# Mutating a nanobody against a DUF1572 protein

The target was a bacterial DUF1572 domain-containing protein.

Target sequence: MTKSFIENYHADALSSFCNAKKLAERAIEQVSDEEFFATIDEEANSVALIVKHIAGNLRSRWSDFLTNDGEKADRNRDTEFELIEDTRASLMQFWEEGWQILFSAIEPLTEEDFSKTVTIRGEPHSIIEAINRQLTHYSYHVGQIVFLAKHFRSNEWKTLSIAKNRSAEFNQFVGSGKAGDKKGVEGGLDFSDRDGNP

Starting nanobody, numbered sequentially along its chain: QVQLQESGGGLVQPGGSLRLSCAASGSISRFELMGWYRQPPGKQREWVATINDMGDTFYADSVKGRFAISRDNAKNTVYLQMNDLKPEDTAVYYCNALLGGRRSWGQGTQVTVSS

Predicted structure:
Amino acid sequence: MTKSFIENYHADALSSFCNAKKLAERAIEQVSDEEFFATIDEEANSVALIVKHIAGNLRSRWSDFLTNDGEKADRNRDTEFELIEDTRASLMQFWEEGWQILFSAIEPLTEEDFSKTVTIRGEPHSIIEAINRQLTHYSYHVGQIVFLAKHFRSNEWKTLSIAKNRSAEFNQFVGSGKAGDKKGVEGGLDFSDRDGNP
Amino acid sequence: QVQLQESGGGLVQPGGSLRLSCAASGSISRFELMGWYRQPPGKQREWVATINDMGDTFYADSVKGRFAISRDNAKNTVYLQMNDLKPEDTAVYYCNALLGGRRSWGQGTQVTVSS
Repeated sequence: MTKSFIENYHADALSSFCNAKKLAERAIEQVSDEEFFATIDEEANSVALIVKHIAGNLRSRWSDFLTNDGEKADRNRDTEFELIEDTRASLMQFWEEGWQILFSAIEPLTEEDFSKTVTIRGEPHSIIEAINRQLTHYSYHVGQIVFLAKHFRSNEWKTLSIAKNRSAEFNQFVGSGKAGDKKGVEGGLDFSDRDGNP
Repeated sequence: QVQLQESGGGLVQPGGSLRLSCAASGSISRFELMGWYRQPPGKQREWVATINDMGDTFYADSVKGRFAISRDNAKNTVYLQMNDLKPEDTAVYYCNALLGGRRSWGQGTQVTVSS
């Protein structure tokens, strides 16, 4: 059967969200509970906070996707960036619930649905624009999660090796942009999926 | 080019159970998503359930709590356990698999729920 353009796009969007979720989770599973909540500095978001933000956005954007603007009255954006009484377990449950909502919203979309317009922050979007917007948004944050996981695991190994000069070398390492250094990769995490993507 | 073959459909009384199977001609471990759609008489195909390659499961609201999707990578098979069946579950059920933005579809198996 020849696939239509919309059928191909729909399948590609589902594949892309699936892979973004998988890449994030493979990175998350490799950090300790301490590292999950750690920050590089006072201005950086922890893995935990990024997980909370994505999960909240998933719930808000994809609930009743075709009929609601994701700016519901009960949404509290300030608490999406605070870790009040969150645990790793509660955050990962919130994360899974958010993805459940996304897939339940996207899987049933028909070709007819793709001709509709949704509202995001009061602005009309085509279905493709709305999907692309969120895929870009989540992929950006997934990149942050992967970076942090590689940093903490590499930092942990390095800390065991160089404990005497920890603060100075840590600041220099973070500022140097040595991500992808073969020595760091040799001692670090493998974030590749089965297609070799980090 | 992966071939999918559904089985396990049939006629069942309301409240009954059926288990659908979807056998693949090759390894299913590569597929990002596998799942089930159904086409009720005279209606468009609608989504039922999906399982990803990490074992996460997702369900349409109309089947949550009654249906369970699972996969067995060793047997290259995806299952749909359907419990508490209702007349509105009557449909042709299609297995599907998704890899790299491409879906493959099975030929379908008829499920009829009738008193």

All the structures and binding outcomes that follow were computed, not measured.

## E32L

With the first mutation, E32L in CDR1, predicted binding was sharply reduced. The glutamate had hydrogen-bonded to target S15 and N19, which a leucine side chain cannot do. That loss may have mattered, but the mutant could not be placed reliably, so the cause stayed uncertain. The starting design remained the running best.

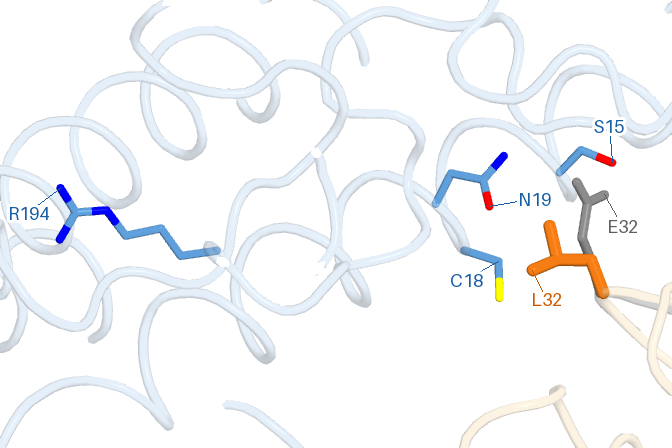
Here is E32L, with the old side chain in gray, the new one in orange, and target S15, C18, N19 and R194 in blue. In every panel, a dashed line is a polar contact in that particular model; the text follows the consensus of the predictions, so the two can differ.

## Y59T

Y59T, in CDR2, left predicted binding unchanged and was set aside. The tyrosine had a backbone hydrogen bond with target S104, whereas threonine only grazed that residue, so the bond seemed dispensable.

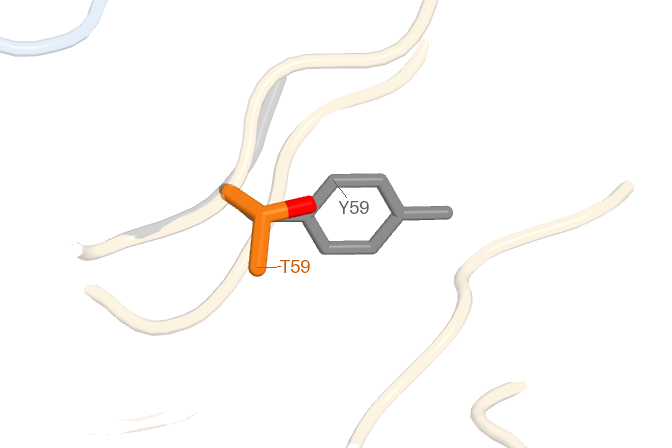
Y59T is shown with no target residue near enough to draw.

## R103Y

Over in CDR3, R103Y made no real difference to predicted affinity, and arginine stayed. A salt bridge to target E107 gave way to packing against target E7 and A11 and a hydrogen bond to H10, plausibly an even trade.

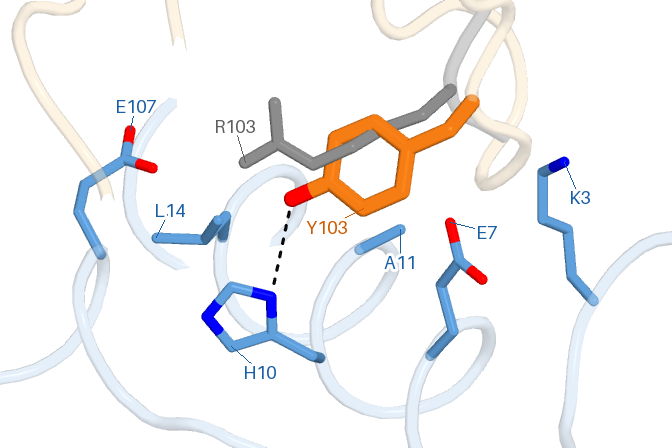
R103Y appears among target K3, E7, H10, A11, L14 and E107.

## D53S and L98F

The double mutant D53S and L98F badly underperformed the running best in silico. In CDR2, D53 had formed a salt bridge with target K22, while L98 in CDR3 had rested on target A11, L14 and S15. Serine removed the charge, and phenylalanine may have crowded the helix. With no dependable model of the complex, and neither mutation tried alone, the blame could not be assigned.

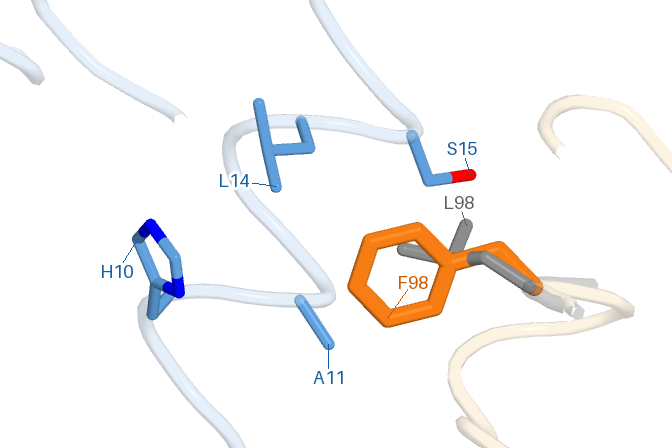
L98F is laid onto the earlier design's pose, beside target H10, A11, L14 and S15.

## D56H

Computed binding held level with D56H in CDR2, which was not kept. The aspartate had paired with target K21 but also sat near the like charges of target E25 and E96. Histidine instead packed against E96 and hydrogen-bonded to it. Elsewhere, the binder gained contacts with target C18 and S15, and its M54 left target K22. Gains and losses may have cancelled.

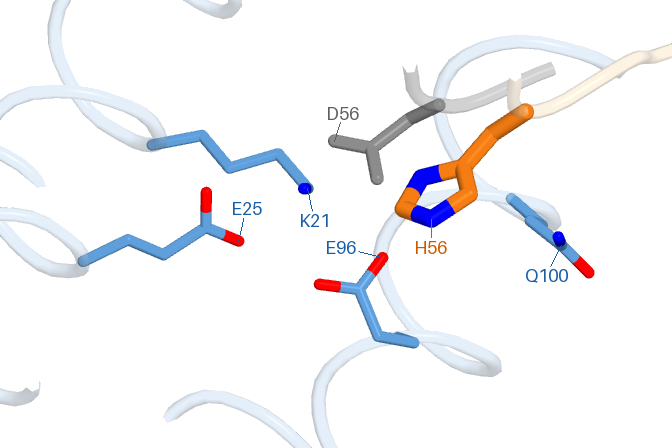
D56H is drawn with target K21, E25, E96 and Q100.

## L33M

Predicted binding was improved by L33M in CDR1, and this mutant became the running best. Like leucine, methionine touched target L14 and C18, but it also reached target F103. Its longer, flexible side chain probably filled this hydrophobic patch better. Binder R45 also picked up packing with target M1 and a salt bridge to target E7.

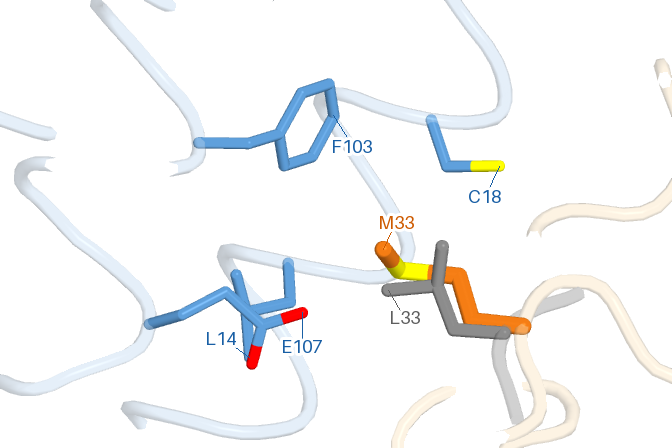
L33M sits beside target L14, C18, F103 and E107.

## G100S

Adding G100S in CDR3 was expected neither to help nor to hurt, so glycine stayed. Both residues merely brushed target S15. The new contacts of binder R45 vanished at no evident cost, suggesting that they counted for little.

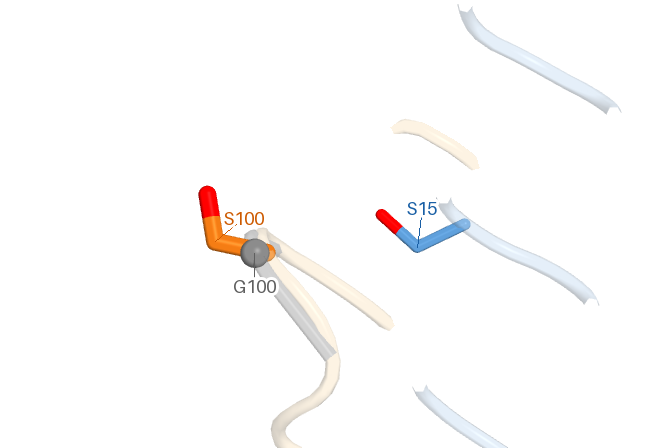
G100S is shown next to target S15.

## M33Y

With M33Y, predicted affinity decreased steeply, and methionine was retained. Its packing on target L14, C18 and F103 was replaced by glancing contact with target C18 and K21, and the nanobody sat differently. A rigid ring was probably too bulky for that space.

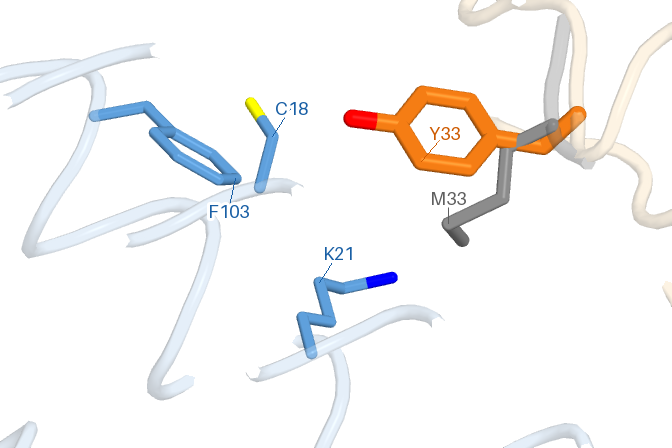
M33Y appears with target C18, K21 and F103, with the old binder laid onto the new pose.

## Y59N

Y59N left computed binding about where it was and was dropped. In the running best, Y59 only skimmed target S104, and asparagine did the same. Binder R45 again lost contact with target M1 without apparent consequence.

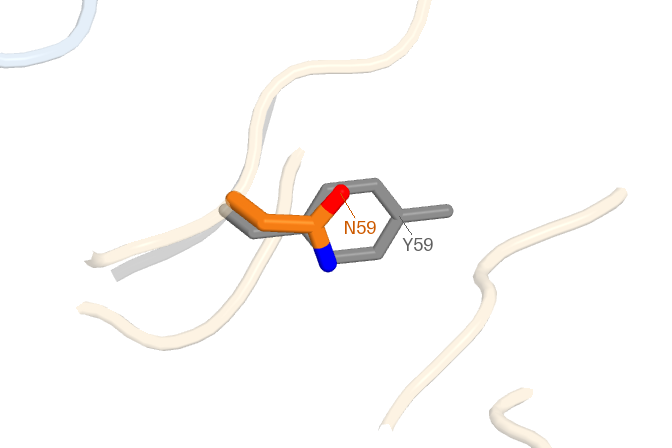
Y59N has no target residue close enough to be drawn.

## E32L and F58Y

Together, E32L and F58Y outperformed the running best in silico, and both were carried forward. L32 traded hydrogen bonds to target S15 and N19 for packing along S15, C18 and N19. In CDR2, Y58 lay against target Q100 and F103, just as phenylalanine had. Binder R45 lost its contacts, and binder M54 lost one with target K21.

Recall that E32L alone had been expected to hurt badly. Its effect may have depended on having M33 or Y58 alongside it, but the contacts did not settle which mutation supplied this gain.

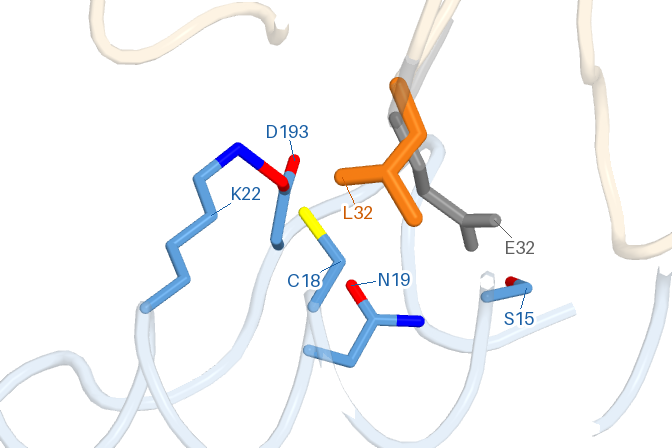
E32L is pictured with target S15, C18, N19, K22 and D193.

## N52M

Computed binding went far down with N52M in CDR2, so it was discarded. Asparagine had touched target C18, and methionine added target F103, while binder Y58 gained a hydrogen bond to target E96. However, binder M54 came off target K22, and binder T57 lost its backbone hydrogen bond to target Q100. The larger side chain may have won its extra contact by displacing the rest of the loop.

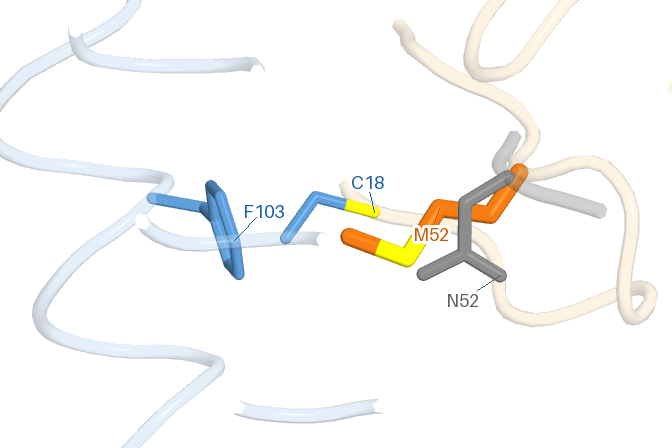
N52M is shown against target C18 and F103.

## M54P

Predicted affinity was essentially unchanged by M54P in CDR2, and the running best stood. Methionine had leaned on target K22, whereas proline made no lasting contact and the nanobody adopted another pose. That packing seemed optional, though the shift made the comparison harder to read.

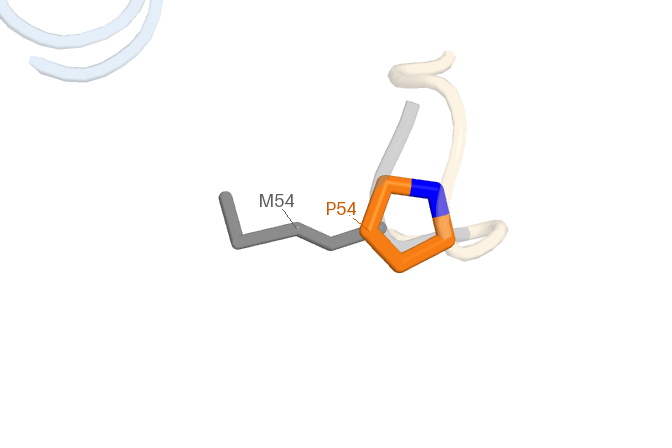
M54P is shown with the old binder laid onto the new pose and no target residue in drawing range.

## Y59R

The Y59R mutant matched the running best in silico and was not adopted. Arginine, like tyrosine, scarcely reached target S104. Small, polar and charged replacements had now behaved alike, as one would expect at the edge of an interface.

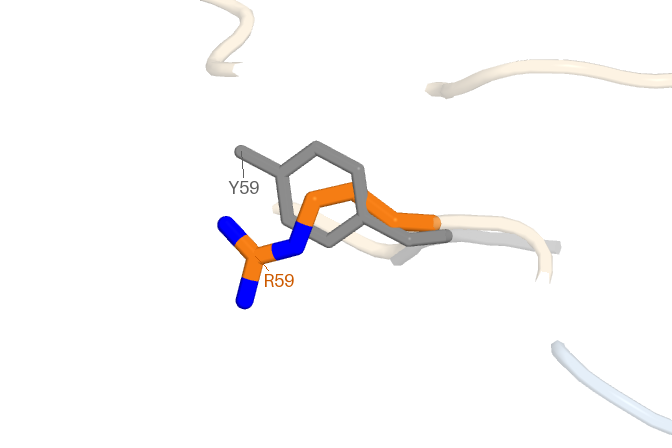
Y59R appears without target residues, none being close enough.

## M54K

M54K greatly reduced predicted binding and was rejected. Lysine exchanged the packing on target K22 for a salt bridge to target E25, while binder M33 lost target L14 and binder N52 lost target C18. Since proline had been tolerated, losing methionine was an unlikely explanation. Perhaps accommodating a positive charge near target K21 and K22 disturbed the neighboring packing.

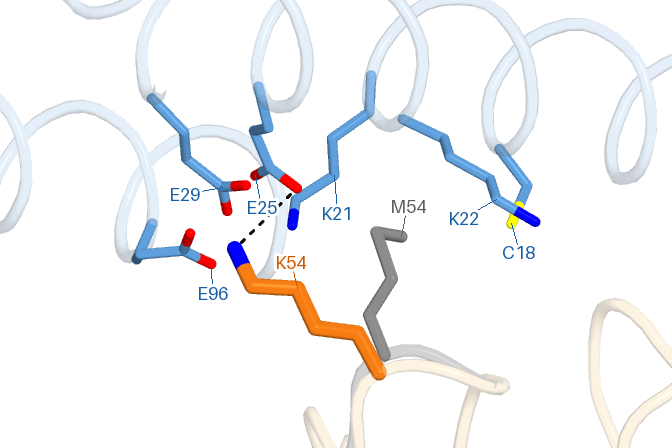
M54K is drawn among target C18, K21, K22, E25, E29 and E96.

## Y58Q

A large decrease in predicted affinity followed Y58Q, so tyrosine stayed. Its ring had covered target Q100 and F103, but glutamine met target Q93 in an altered pose. Both phenylalanine and tyrosine had held the original contacts, which suggested that an aromatic face helped seat the nanobody.

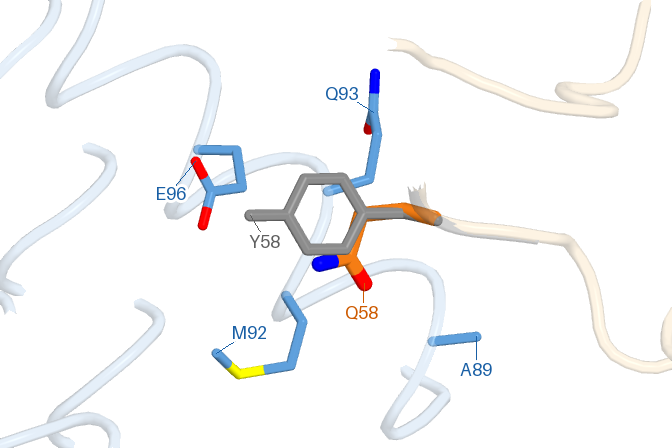
Y58Q is shown near target A89, M92, Q93 and E96, with the old binder laid onto the new pose.

## L98I

Computed binding went up with L98I in CDR3, making this mutant the running best. By this stage, leucine packed only against target A11, whereas isoleucine reached both A11 and L14. The two side chains are the same size, so branching closer to the backbone probably suited this helix surface better.

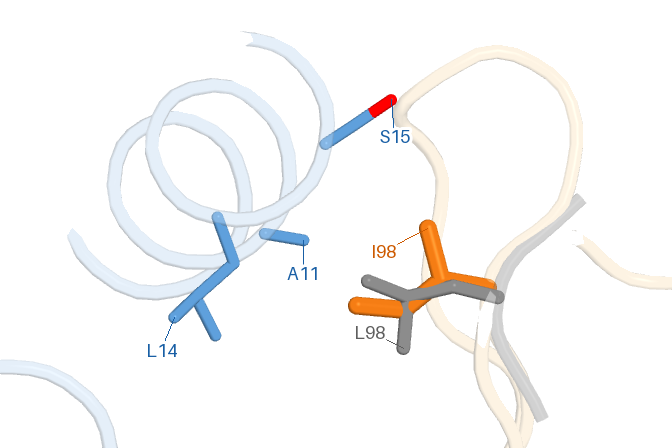
L98I lies beside target A11, L14 and S15.

## L32E

The reversal L32E left predicted binding unchanged, and leucine was kept. Packing along target S15, C18 and N19 gave way to a hydrogen bond with S15, so either chemistry apparently served in this background. That hinted at a role for F58Y in the earlier paired gain, although F58Y was never tried alone.

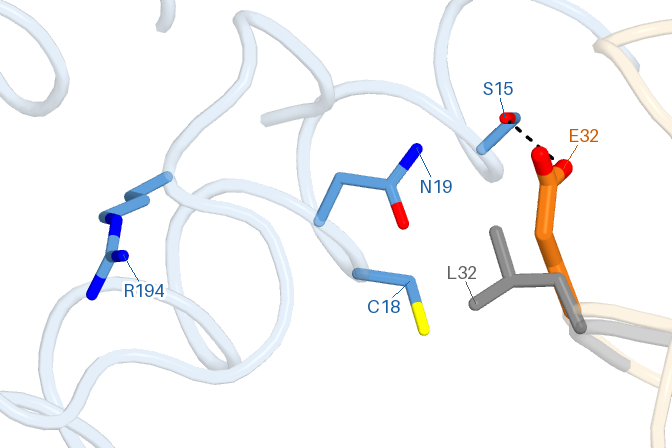
L32E is shown with target S15, C18, N19 and R194.

## The final design: E32L, L33M, F58Y and L98I

The best design overall carried these four mutations. It far outperformed the starting nanobody in silico, and its interface was modelled with confidence.

Final sequence: QVQLQESGGGLVQPGGSLRLSCAASGSISRFLMMGWYRQPPGKQREWVATINDMGDTYYADSVKGRFAISRDNAKNTVYLQMNDLKPEDTAVYYCNAILGGRRSWGQGTQVTVSS

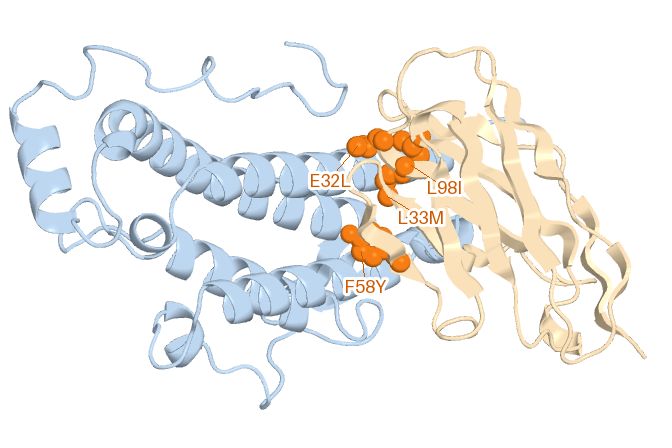
The whole final complex has the target in pale blue, the binder in pale orange, and the side chains that differ from the start as orange spheres.

So what did this target want from a binder? The predictions favored well-fitted hydrophobic side chains on its helices: a flexible methionine at binder position 33 against target L14, C18 and F103, an isoleucine at 98 against target A11 and L14, and an aromatic ring at 58 against target Q100 and F103.

Around them, the favored design kept salt bridges from binder D53 and D56 to target K22 and K21, respectively. Binder Y37, W47 and T50 gathered around target E107, though those three were never varied. Binder position 32 took leucine or glutamate once the other mutations were present, and positions 59, 100 and 103 tolerated the replacements tried.

The predictions disfavored tyrosine at binder position 33, methionine at 52, lysine at 54, glutamine at 58, D53S combined with L98F, and E32L on its own. On the whole, they favored modest changes of shape that preserved the surrounding packing over new contacts made at its expense.